# Antibody mutations against a Pseudomonas gas vesicle protein

The target is a gas vesicle protein from Pseudomonas.

Target sequence: MVWHGRQTDWLLQRLVQLVNNTELEFGITLTVDAGLISGQLISGKHYFKTMAEAFGGGSADETQEIRDAFKSLWLDEDEGGSPPVQFIHLKNARFFIGGQLEPHGVLWRGTIASVTGFNLGELVA

Starting Fv, numbered sequentially along each chain: VH: QVQLVQSGAEVKKPGSSVKVSCKASGYTIRDFPQHWVRQAPGQGLEWIGYIFTDYGLLEYNQKFKDKATITADESTNTAYMELSSLRSEDTAVYYCARSRQEIRYWGQGTLVTVSS VL: DIQMTQSPSTLSASVGDRVTITCSASSSVYYVHWYQQKPGKAPKLLIYTTDYLRSGVPARFSGSGSGTEFTLTISSLQPDDFATYYCHQSKSFPQTFGQGTKVEVK

Folding the sequences together gives this model.
């Protein structure tokens, strides 16, 4: 018998759906191929909004074109059912590598399928 | 197509209660937050609370926690709000609504009139 | 509680005018949502997450802002735009709306 395919963690999908549909955000630590990544689980809307704002420090015209491009990437699919979530977004995300937590957080996006384990709560230094 | 259809207008006496229904179609009410919002005559919108049954969440605006009871019946795909101990100040249009974070779908509203 | 304060409460305008409505939050929010309501009707979502137009909303509507200050703009007012507008925060409990801005014929 040949076993193939990688199953997406249904509990993690439900947590991502929760933050996508409510005001809730919370600490989480993910096991991914690169190691551990720790941050605040946020909605896709929050991620894309924050990403678009990060391009606000340059020339107004050039920055606005980049912001508009990022704004247009967000698909607004609010039909009767929801498609399964595939992506997970963190703010203040920090990798734990070599026994050390990176000192500064970043916005981070990954696939839920790339997560091999998780726990609630952020790592602290 | 998502649609929310509310029960009809009610005229109630002070001290009684009323239960407003909100029948959902085009989605399963378990899967999204179901809100209740009120609007007194000539006034703005006030958020009463929501139920998100898939996650066991039930949240109330503190102002309404002793006035309103929000429930859902998944077998009939219907949300309910019961108002107790009605007073004249409870006269308003009551909306049910569905959100993901923003409220995209609203019921037609139910006028509850409290008069002696 | 996060209070949402709209300005102005009432606005008299003519067709073709540029209309600006502001929404001020008592503490920082990530974004606001804007609704239009006509008499006897339920509110309708116009703009979500500060500056995303709902499908079918005319391009003359736009939103902007961050933190505590947000703006709804109608670039060239049309007859269909005379209505009451509400901003809404959904970041913290209780969720709250602004008191409304009535846009009426001058």
């Amino acid at each position: 018998m040949v076993w193939h395919g990688r199953q997406t963690d249904w509990l993690l999908q439900r947590l991502v759906q929760l933050v996508n549909n409510t005001e809730l955000e919370f600490g989480i630590t993910l096991t991914v191929d690169a190691g551990l990544i720790s941050g605040q689980l946020i909605s896709g809307k929050h991620y894309f909004k924050t990403m678009a704002e990060a391009f606000g420090g340059g020339s107004a015209d050039e920055t606005q074109e980049i912001r508009d491009a990022f704004k247009s990437l967000w698909l607004d699919e609010d039909e009767g059912g929801s498609p399964p979530v595939q992506f997970i977004h963190l703010k203040n995300a920090r990798f734990f590598i070599g026994g050390q937590l990176e000192p500064h957080g970043v916005l981070w996006r990954g696939t839920i399928a790339s997560v091999t384990g998780f726990n609630l709560g952020e790592l602290v230094a | 197509q998502v649609q929310l259809v509310q029960s009809g207008a009610e005229v109630k006496k002070p001290g009684s209660s009323v239960k407003v229904s909100c029948k959902a179609s085009g989605y399963t009410i378990r899967d999204f937050p179901q809100h209740w919002v009120r609007q007194a005559p000539g006034q703005g919108l006030e958020w009463i609370g929501y139920i998100f049954t898939d996650y066991g969440l039930l949240e109330y605006n503190q102002k309404f926690k002793d006035k309103a009871t929000i429930t859902a019946d998944e077998s009939t795909n219907t949300a309910y709000m019961e108002l107790s101990s009605l007073r004249s100040e409870d006269t308003a249009v009551y909306y049910c609504a569905r959100s993901r974070q923003e409220i995209r779908y609203w019921g037609q509203g139910t006028l509850v009139t409290v008069s002696s | 509680d996060i209070q949402m304060t709209q300005s102005p409460s009432t606005l008299s305008a003519s067709v073709g005018d540029r209309v600006t409505i502001t929404c001020s939050a008592s503490s920082s929010v990530y974004y606001v949502h804007w609704y239009q309501q006509k008499p006897g009707k339920a509110p309708k979502l116009l703009i979500y997450t500060t500056d995303y137009l709902r499908s079918g909303v005319p391009a003359r509507f736009s939103g902007s802002g961050s933190g505590t200050e947000f703006t709804l703009t109608i670039s060239s007012l049309q007859p269909d735009d005379f209505a009451t507008y509400y901003c809404h925060q959904s970041k913290s409990f209780p969720q709250t709306f602004g008191q409304g801005t009535k846009v009426e014929v001058k």

All structures and binding effects here are computed rather than measured, and may be mistaken.

## H:Y55W, L:Y30F and L:T49R

This variant is predicted to be severely damaging. In the parent, H:Tyr55 of CDR-H2 lies against target Arg14 and Leu18 and hydrogen-bonds to the Arg14 backbone (H: and L: mark the heavy and light chains; unprefixed residues are the target's). L:Tyr30 hydrogen-bonds to Glu25 and Lys91, and the L:Thr49 backbone to Lys49.

The variant cannot be placed reliably. Two hydroxyls capable of tyrosine's hydrogen bonds disappear and an arginine arrives near a lysine, any of which might contribute.

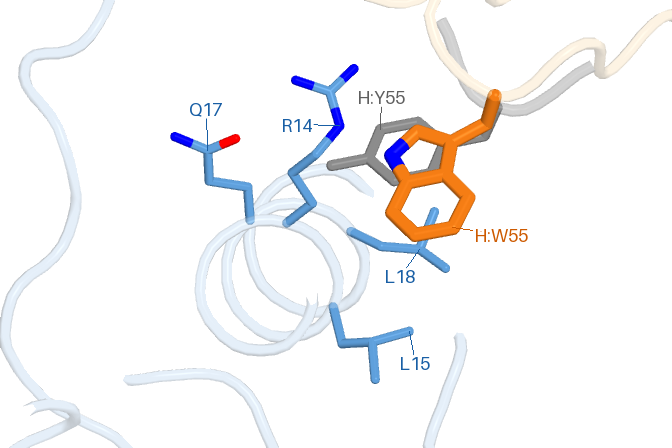
H:Y55W beside target Arg14, Leu15, Gln17 and Leu18, with the old side chain gray, the new one orange and target residues blue. Only one of the repeated predictions is pictured each time, with dashes for its possible hydrogen bonds; only those that persist from model to model count as bonds in the text.

## H:G26L, H:L57P and L:Y31L

Together these mutations are computed to be unfavorable. All three sit at the interface's edge: H:Leu26 only grazes the target, as the glycine did, while H:Pro57 gives up faint contacts with Leu18 and Leu24, and L:Leu31 with Ser43 and His46. Elsewhere, H:Arg30 gains contact with Arg14, but H:Gln101 loses a hydrogen bond to Val19. These modest shifts do not identify a cause.

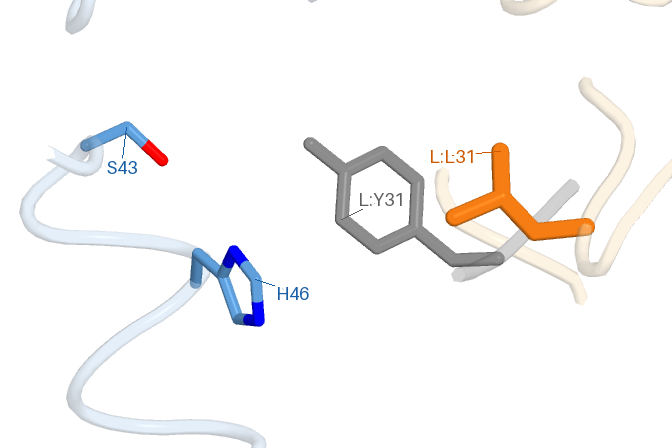
L:Y31L with target Ser43 and His46.

## H:F32L, H:Y55Q and L:D51N

The combination is predicted to be highly damaging, and no dependable complex emerges. H:Phe32 of CDR-H1 has only glancing contacts to lose. Glutamine, however, removes the H:Tyr55 ring from Arg14 and Leu18, and neutral asparagine cannot keep the salt bridge from L:Asp51 in CDR-L2 to Lys49. Either is a plausible cause.

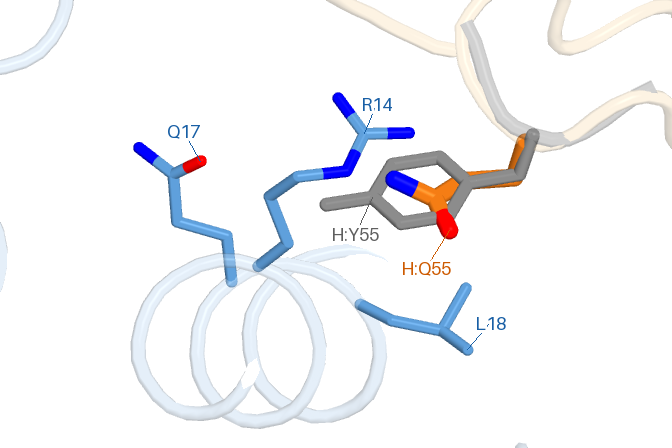
H:Y55Q, laid onto the parent's pose, with target Arg14, Gln17 and Leu18.

## H:Y55R and L:Y31R

This pair is computed to be strongly unfavorable, again leaving the binding mode uncertain. One arginine replaces the ring beside Arg14, and the other enters CDR-L1 near His46, on a lysine-bearing helix. Charge repulsion is possible at both sites, though the loss of H:Tyr55 may itself be enough. The starting design remains the parent.

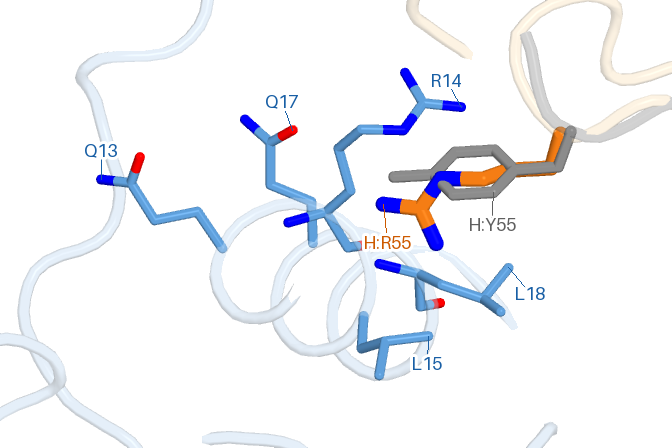
H:Y55R, laid onto the parent's pose, with target Gln13, Arg14, Leu15, Gln17 and Leu18.

## L:Y30N, L:Y31F and L:Y52D

Replacing these three tyrosines is predicted to be advantageous. L:Asn30 trades the bonds to Glu25 and Lys91 for one to Glu23. L:Phe31 settles against Glu23, His46 and Lys49, where tyrosine made only slight contact with Ser43 and His46. In CDR-L2, L:Asp52 leaves Lys71 and Trp74 to form salt bridges with Lys45 and Lys49.

Better ring packing and a carboxylate facing two lysines could both help, but their shares cannot be separated. The variant becomes the parent.

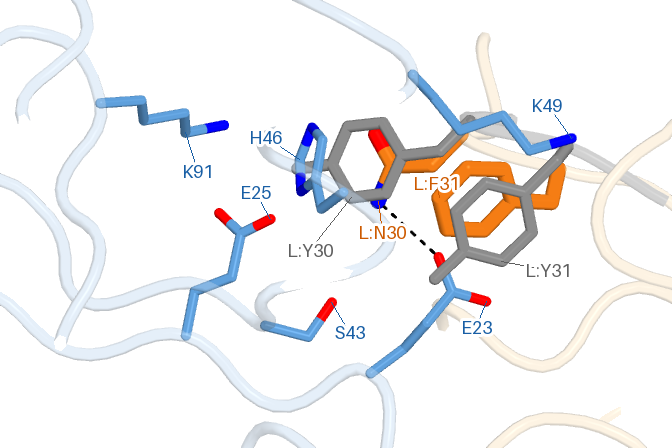
L:Y30N and L:Y31F with target Glu23, Glu25, Ser43, His46, Lys49 and Lys91.

## L:S55K, L:S92N and L:Q95H

This set is computed to be favorable. L:Lys55 of CDR-L2 reaches Glu79, whereas the serine had no stable contact. The two CDR-L3 positions make no lasting contact before or after mutation. Meanwhile H:Arg98 and H:Arg104 shift their salt bridges from Glu79 to Glu77 in the target's acidic loop. The contacts leave the source of the gain unclear, and all three mutations are carried forward.

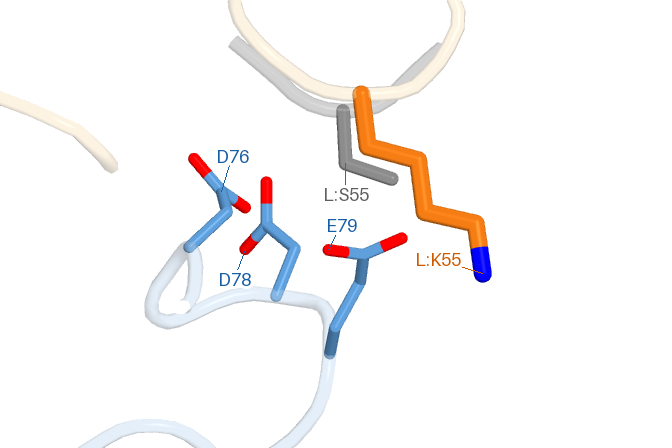
L:S55K with target Asp76, Asp78 and Glu79.

## H:R100E, H:R104K and L:K91R

The variant is predicted to be damaging. In CDR-H3, H:Arg100 hydrogen-bonds to Asn21 and pairs with Glu77; glutamate pairs with Lys45 instead. H:Arg104 forms salt bridges with Asp76, Glu77 and Asp78, but lysine manages only a hydrogen bond to the Glu77 backbone. L:Arg91 keeps its predecessor's backbone bond to Glu23.

A weaker hold on the acidic loop is the likely cost, since arginine's broad guanidinium group can engage several carboxylates more readily than lysine's amine.

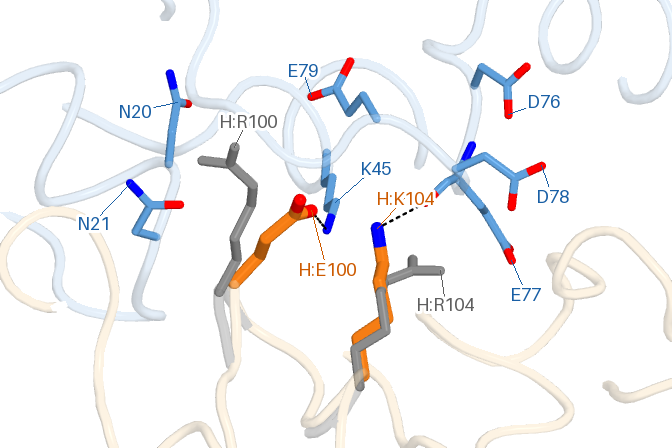
H:R100E and H:R104K with target Asn21, Lys45 and Asp76 through Glu79.

## H:F32L, H:E102G and L:D52G

These mutations are computed to be very unfavorable. H:Leu32 makes fuller contact with Asn21 than phenylalanine does, and H:Gly102 removes a negative charge close to Glu77, both seemingly helpful. L:Gly52, however, forfeits the salt bridges to Lys45 and Lys49, and H:Gln101 loses its hold on Thr22. The missing carboxylate may matter most, although two new glycines could also loosen their loops.

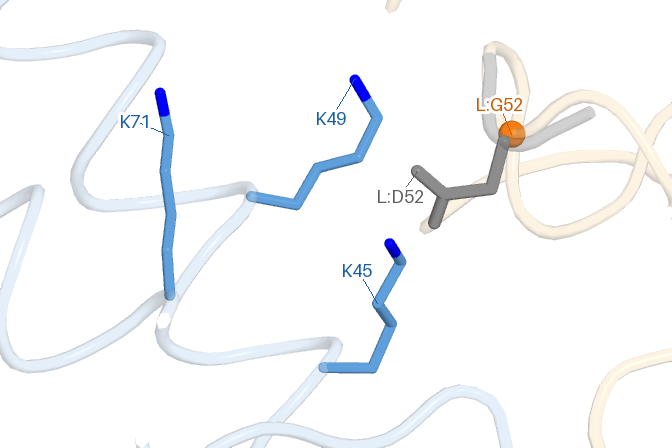
L:D52G with target Lys45, Lys49 and Lys71.

## H:Y55Q, H:R100Y and L:S90R

Combining these is predicted to be severely damaging, with no trustworthy placement on the target. Three parental contact residues change at once: H:Tyr55, bonded to the Arg14 and Leu18 backbones; H:Arg100, linking Asn21 and Glu77; and L:Ser90 of CDR-L3, hydrogen-bonded to Glu23. Tyrosine cannot supply the salt bridge, and arginine may be too large for the serine's site, but no single mutation can be blamed.

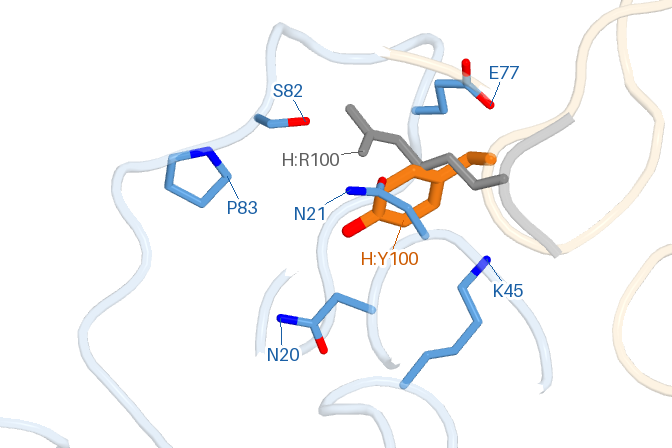
H:R100Y with target Asn20, Asn21, Lys45, Glu77, Ser82 and Pro83.

## H:F32L and L:K55S

This pair is computed to be favorable and yields the new parent. H:Leu32 rests against Asn21, which phenylalanine only brushed, while restoring L:Ser55 surrenders the contact with Glu79. The acidic loop changes partners: H:Arg98 and H:Arg100 gain salt bridges to Asp78, as H:Arg98 releases Glu77 and H:Arg104 releases Asp76.

Leucine may fit Asn21 better, which would suggest that the earlier variants containing it suffered from their other mutations. L:Lys55 appears dispensable, though neither mutation is tested alone.

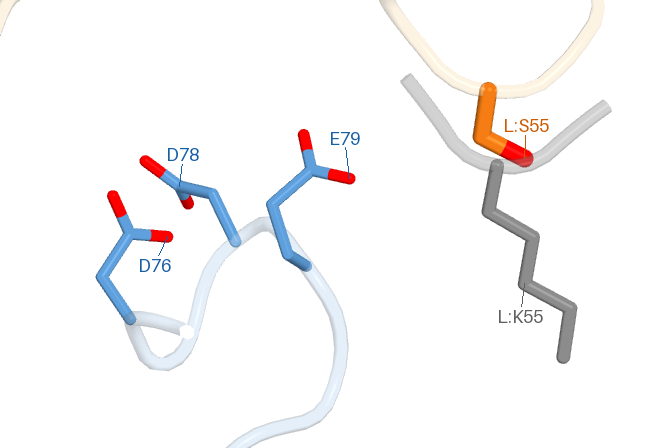
L:K55S with target Asp76, Asp78 and Glu79.

## L:N30E, L:Y48N and L:K91L

The variant is predicted to be highly damaging. L:Glu30 still touches His46 but lacks the asparagine's hydrogen bonds to Glu23 and Glu25, as expected when a carboxylate replaces a donor. In the framework, L:Tyr48 lies against Glu79 and hydrogen-bonds to it; the shorter asparagine merely skims Asp76. Position L:91 stays marginal to Glu23. H:Arg100 also loses its bridges to Glu77 and Asp78, so both acidic patches seem less well held.

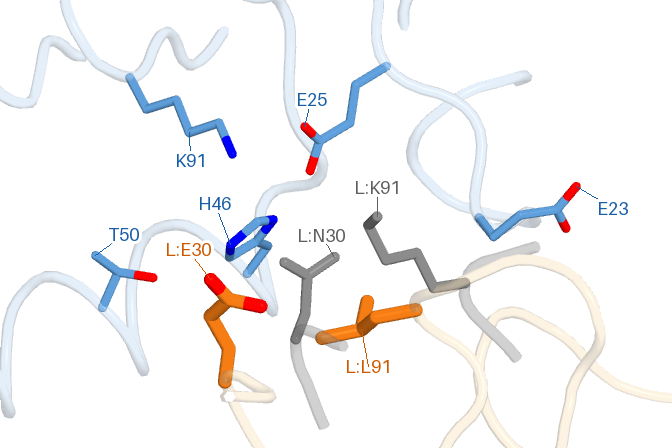
L:N30E and L:K91L with target Glu23, Glu25, His46, Thr50 and Lys91.

## H:L57Y and L:D51A

These two mutations are computed to be strongly unfavorable, and the complex is poorly defined. H:Leu57 only lightly meets Leu18 and Leu24, where a tyrosine might crowd the CDR-H2 contact. Alanine removes the salt bridges from L:Asp51 to Lys49 and Lys71. As with L:D51N, the result suggests a need for that charge without isolating it.

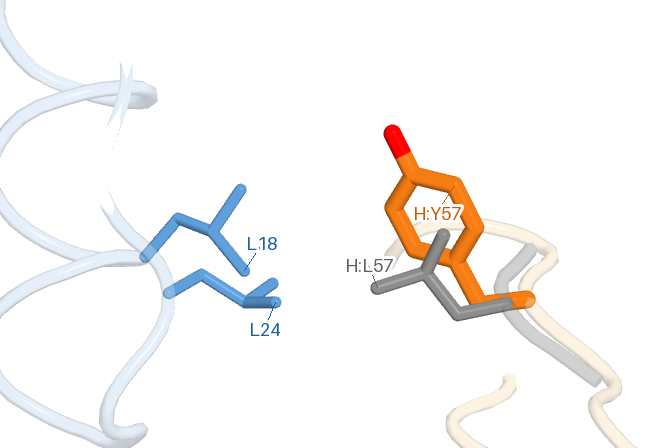
H:L57Y, laid onto the parent's pose, with target Leu18 and Leu24.

## H:R104G, L:N30D and L:F31Y

This set is predicted to be very damaging. H:Gly104 abandons the arginine's salt bridges to Asp78 and Glu79. L:Asp30 puts a negative charge beside Glu25, where asparagine offered a hydrogen bond. L:Tyr31 fails to keep the phenylalanine's contacts with Glu23, His46 and Lys49. Its hydroxyl may fit poorly, consistent with the starting tyrosine's weak contact, although all three losses could contribute.

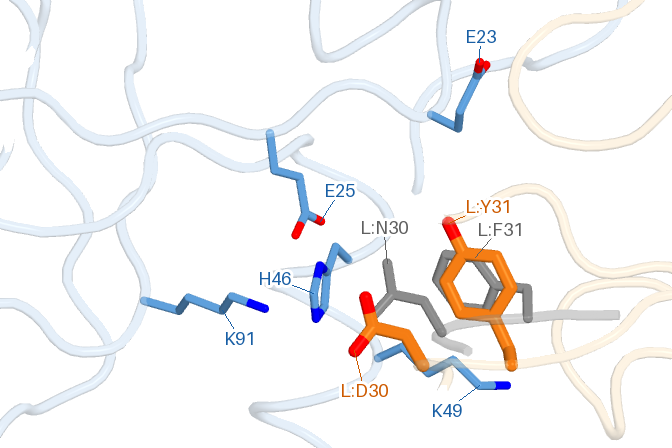
L:N30D and L:F31Y with target Glu23, Glu25, His46, Lys49 and Lys91.

## H:R104D, L:D52Y and L:S90A

The combination is computed to be highly unfavorable, and its position on the target is unresolved. Aspartate reverses the charge that H:Arg104 presents to Asp78 and Glu79. Tyrosine removes the L:Asp52 salt bridge to Lys49, and alanine removes the L:Ser90 hydroxyl that bonds to Glu23. Each plausibly erodes polar complementarity.

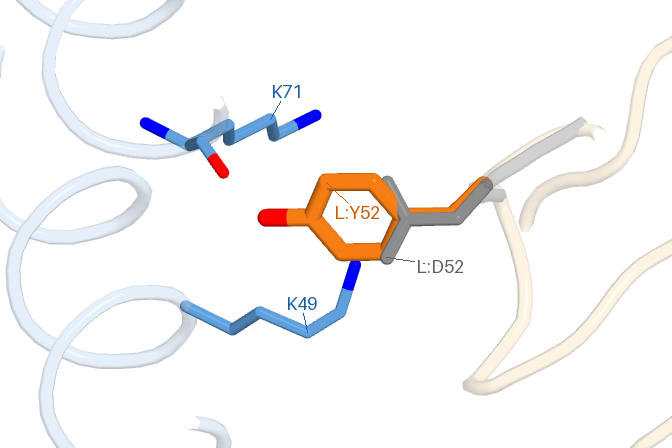
L:D52Y, laid onto the parent's pose, with target Lys49 and Lys71.

## H:R98K and L:S55N

This pair is predicted to be severely damaging. L:Asn55 gains contact with Asp76, including a backbone hydrogen bond, where serine had none. In CDR-H3, however, H:Lys98 loses the arginine's salt bridge to Asp78, and H:Arg100 loses its packing against Asn21 and Asp76. Keeping the positive charge may be insufficient without arginine's shape, or the asparagine may displace the acidic loop.

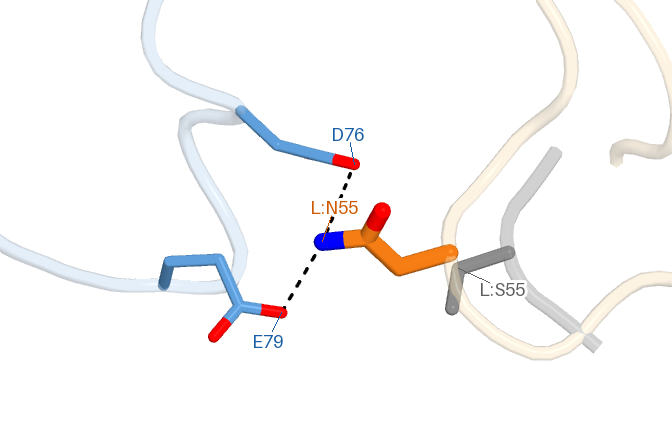
L:S55N with target Asp76 and Glu79.

## The resulting design

The best design overall is the parent established by H:F32L and L:K55S. Relative to the start it carries H:F32L, L:Y30N, L:Y31F, L:Y52D, L:S92N and L:Q95H. It is computed to be far more favorable, with a confidently modelled interface.

Final sequence: VH: QVQLVQSGAEVKKPGSSVKVSCKASGYTIRDLPQHWVRQAPGQGLEWIGYIFTDYGLLEYNQKFKDKATITADESTNTAYMELSSLRSEDTAVYYCARSRQEIRYWGQGTLVTVSS VL: DIQMTQSPSTLSASVGDRVTITCSASSSVNFVHWYQQKPGKAPKLLIYTTDDLRSGVPARFSGSGSGTEFTLTISSLQPDDFATYYCHQSKNFPHTFGQGTKVEVK

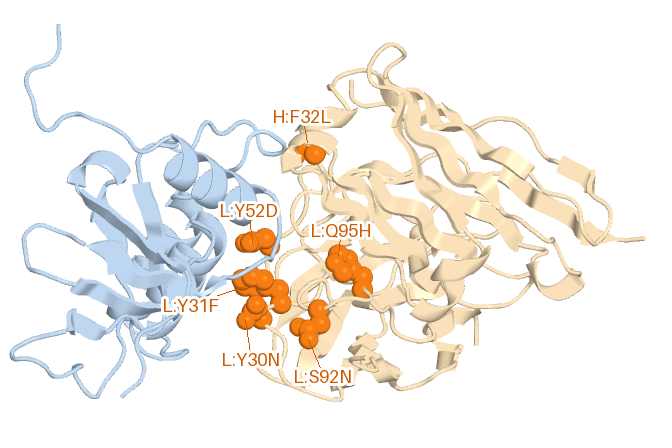
The whole final complex, with the target pale blue, the binder pale orange and side chains that differ from the start as orange spheres.

## What the target asks of a binder

The predictions favor opposite charges for two target regions, though every inference rests on combined mutations. The acidic loop from Asp76 to Glu79 is best met by arginines at H:98, H:100 and H:104, supported by L:Tyr48. Lys49 and Lys71 are best met by aspartates at L:51 and L:52.

The helix bearing Arg14, Leu18 and Asn21 favors close packing from H:Leu32, H:Phe52 and H:Tyr55, with H:Asp54 pairing with Arg14. Every variant replacing H:Tyr55 loses a well-defined complex. Around Glu23 and Glu25, the predictions favor neutral hydrogen-bond donors, L:Asn30 and L:Ser90, with L:Phe31 lying against His46 and Lys49.

They disfavor acids at L:30 or in place of the CDR-H3 arginines, and neutral replacements for the CDR-L2 aspartates. Even conservative exchanges deserve caution, particularly lysine for those arginines and tyrosine for L:Phe31.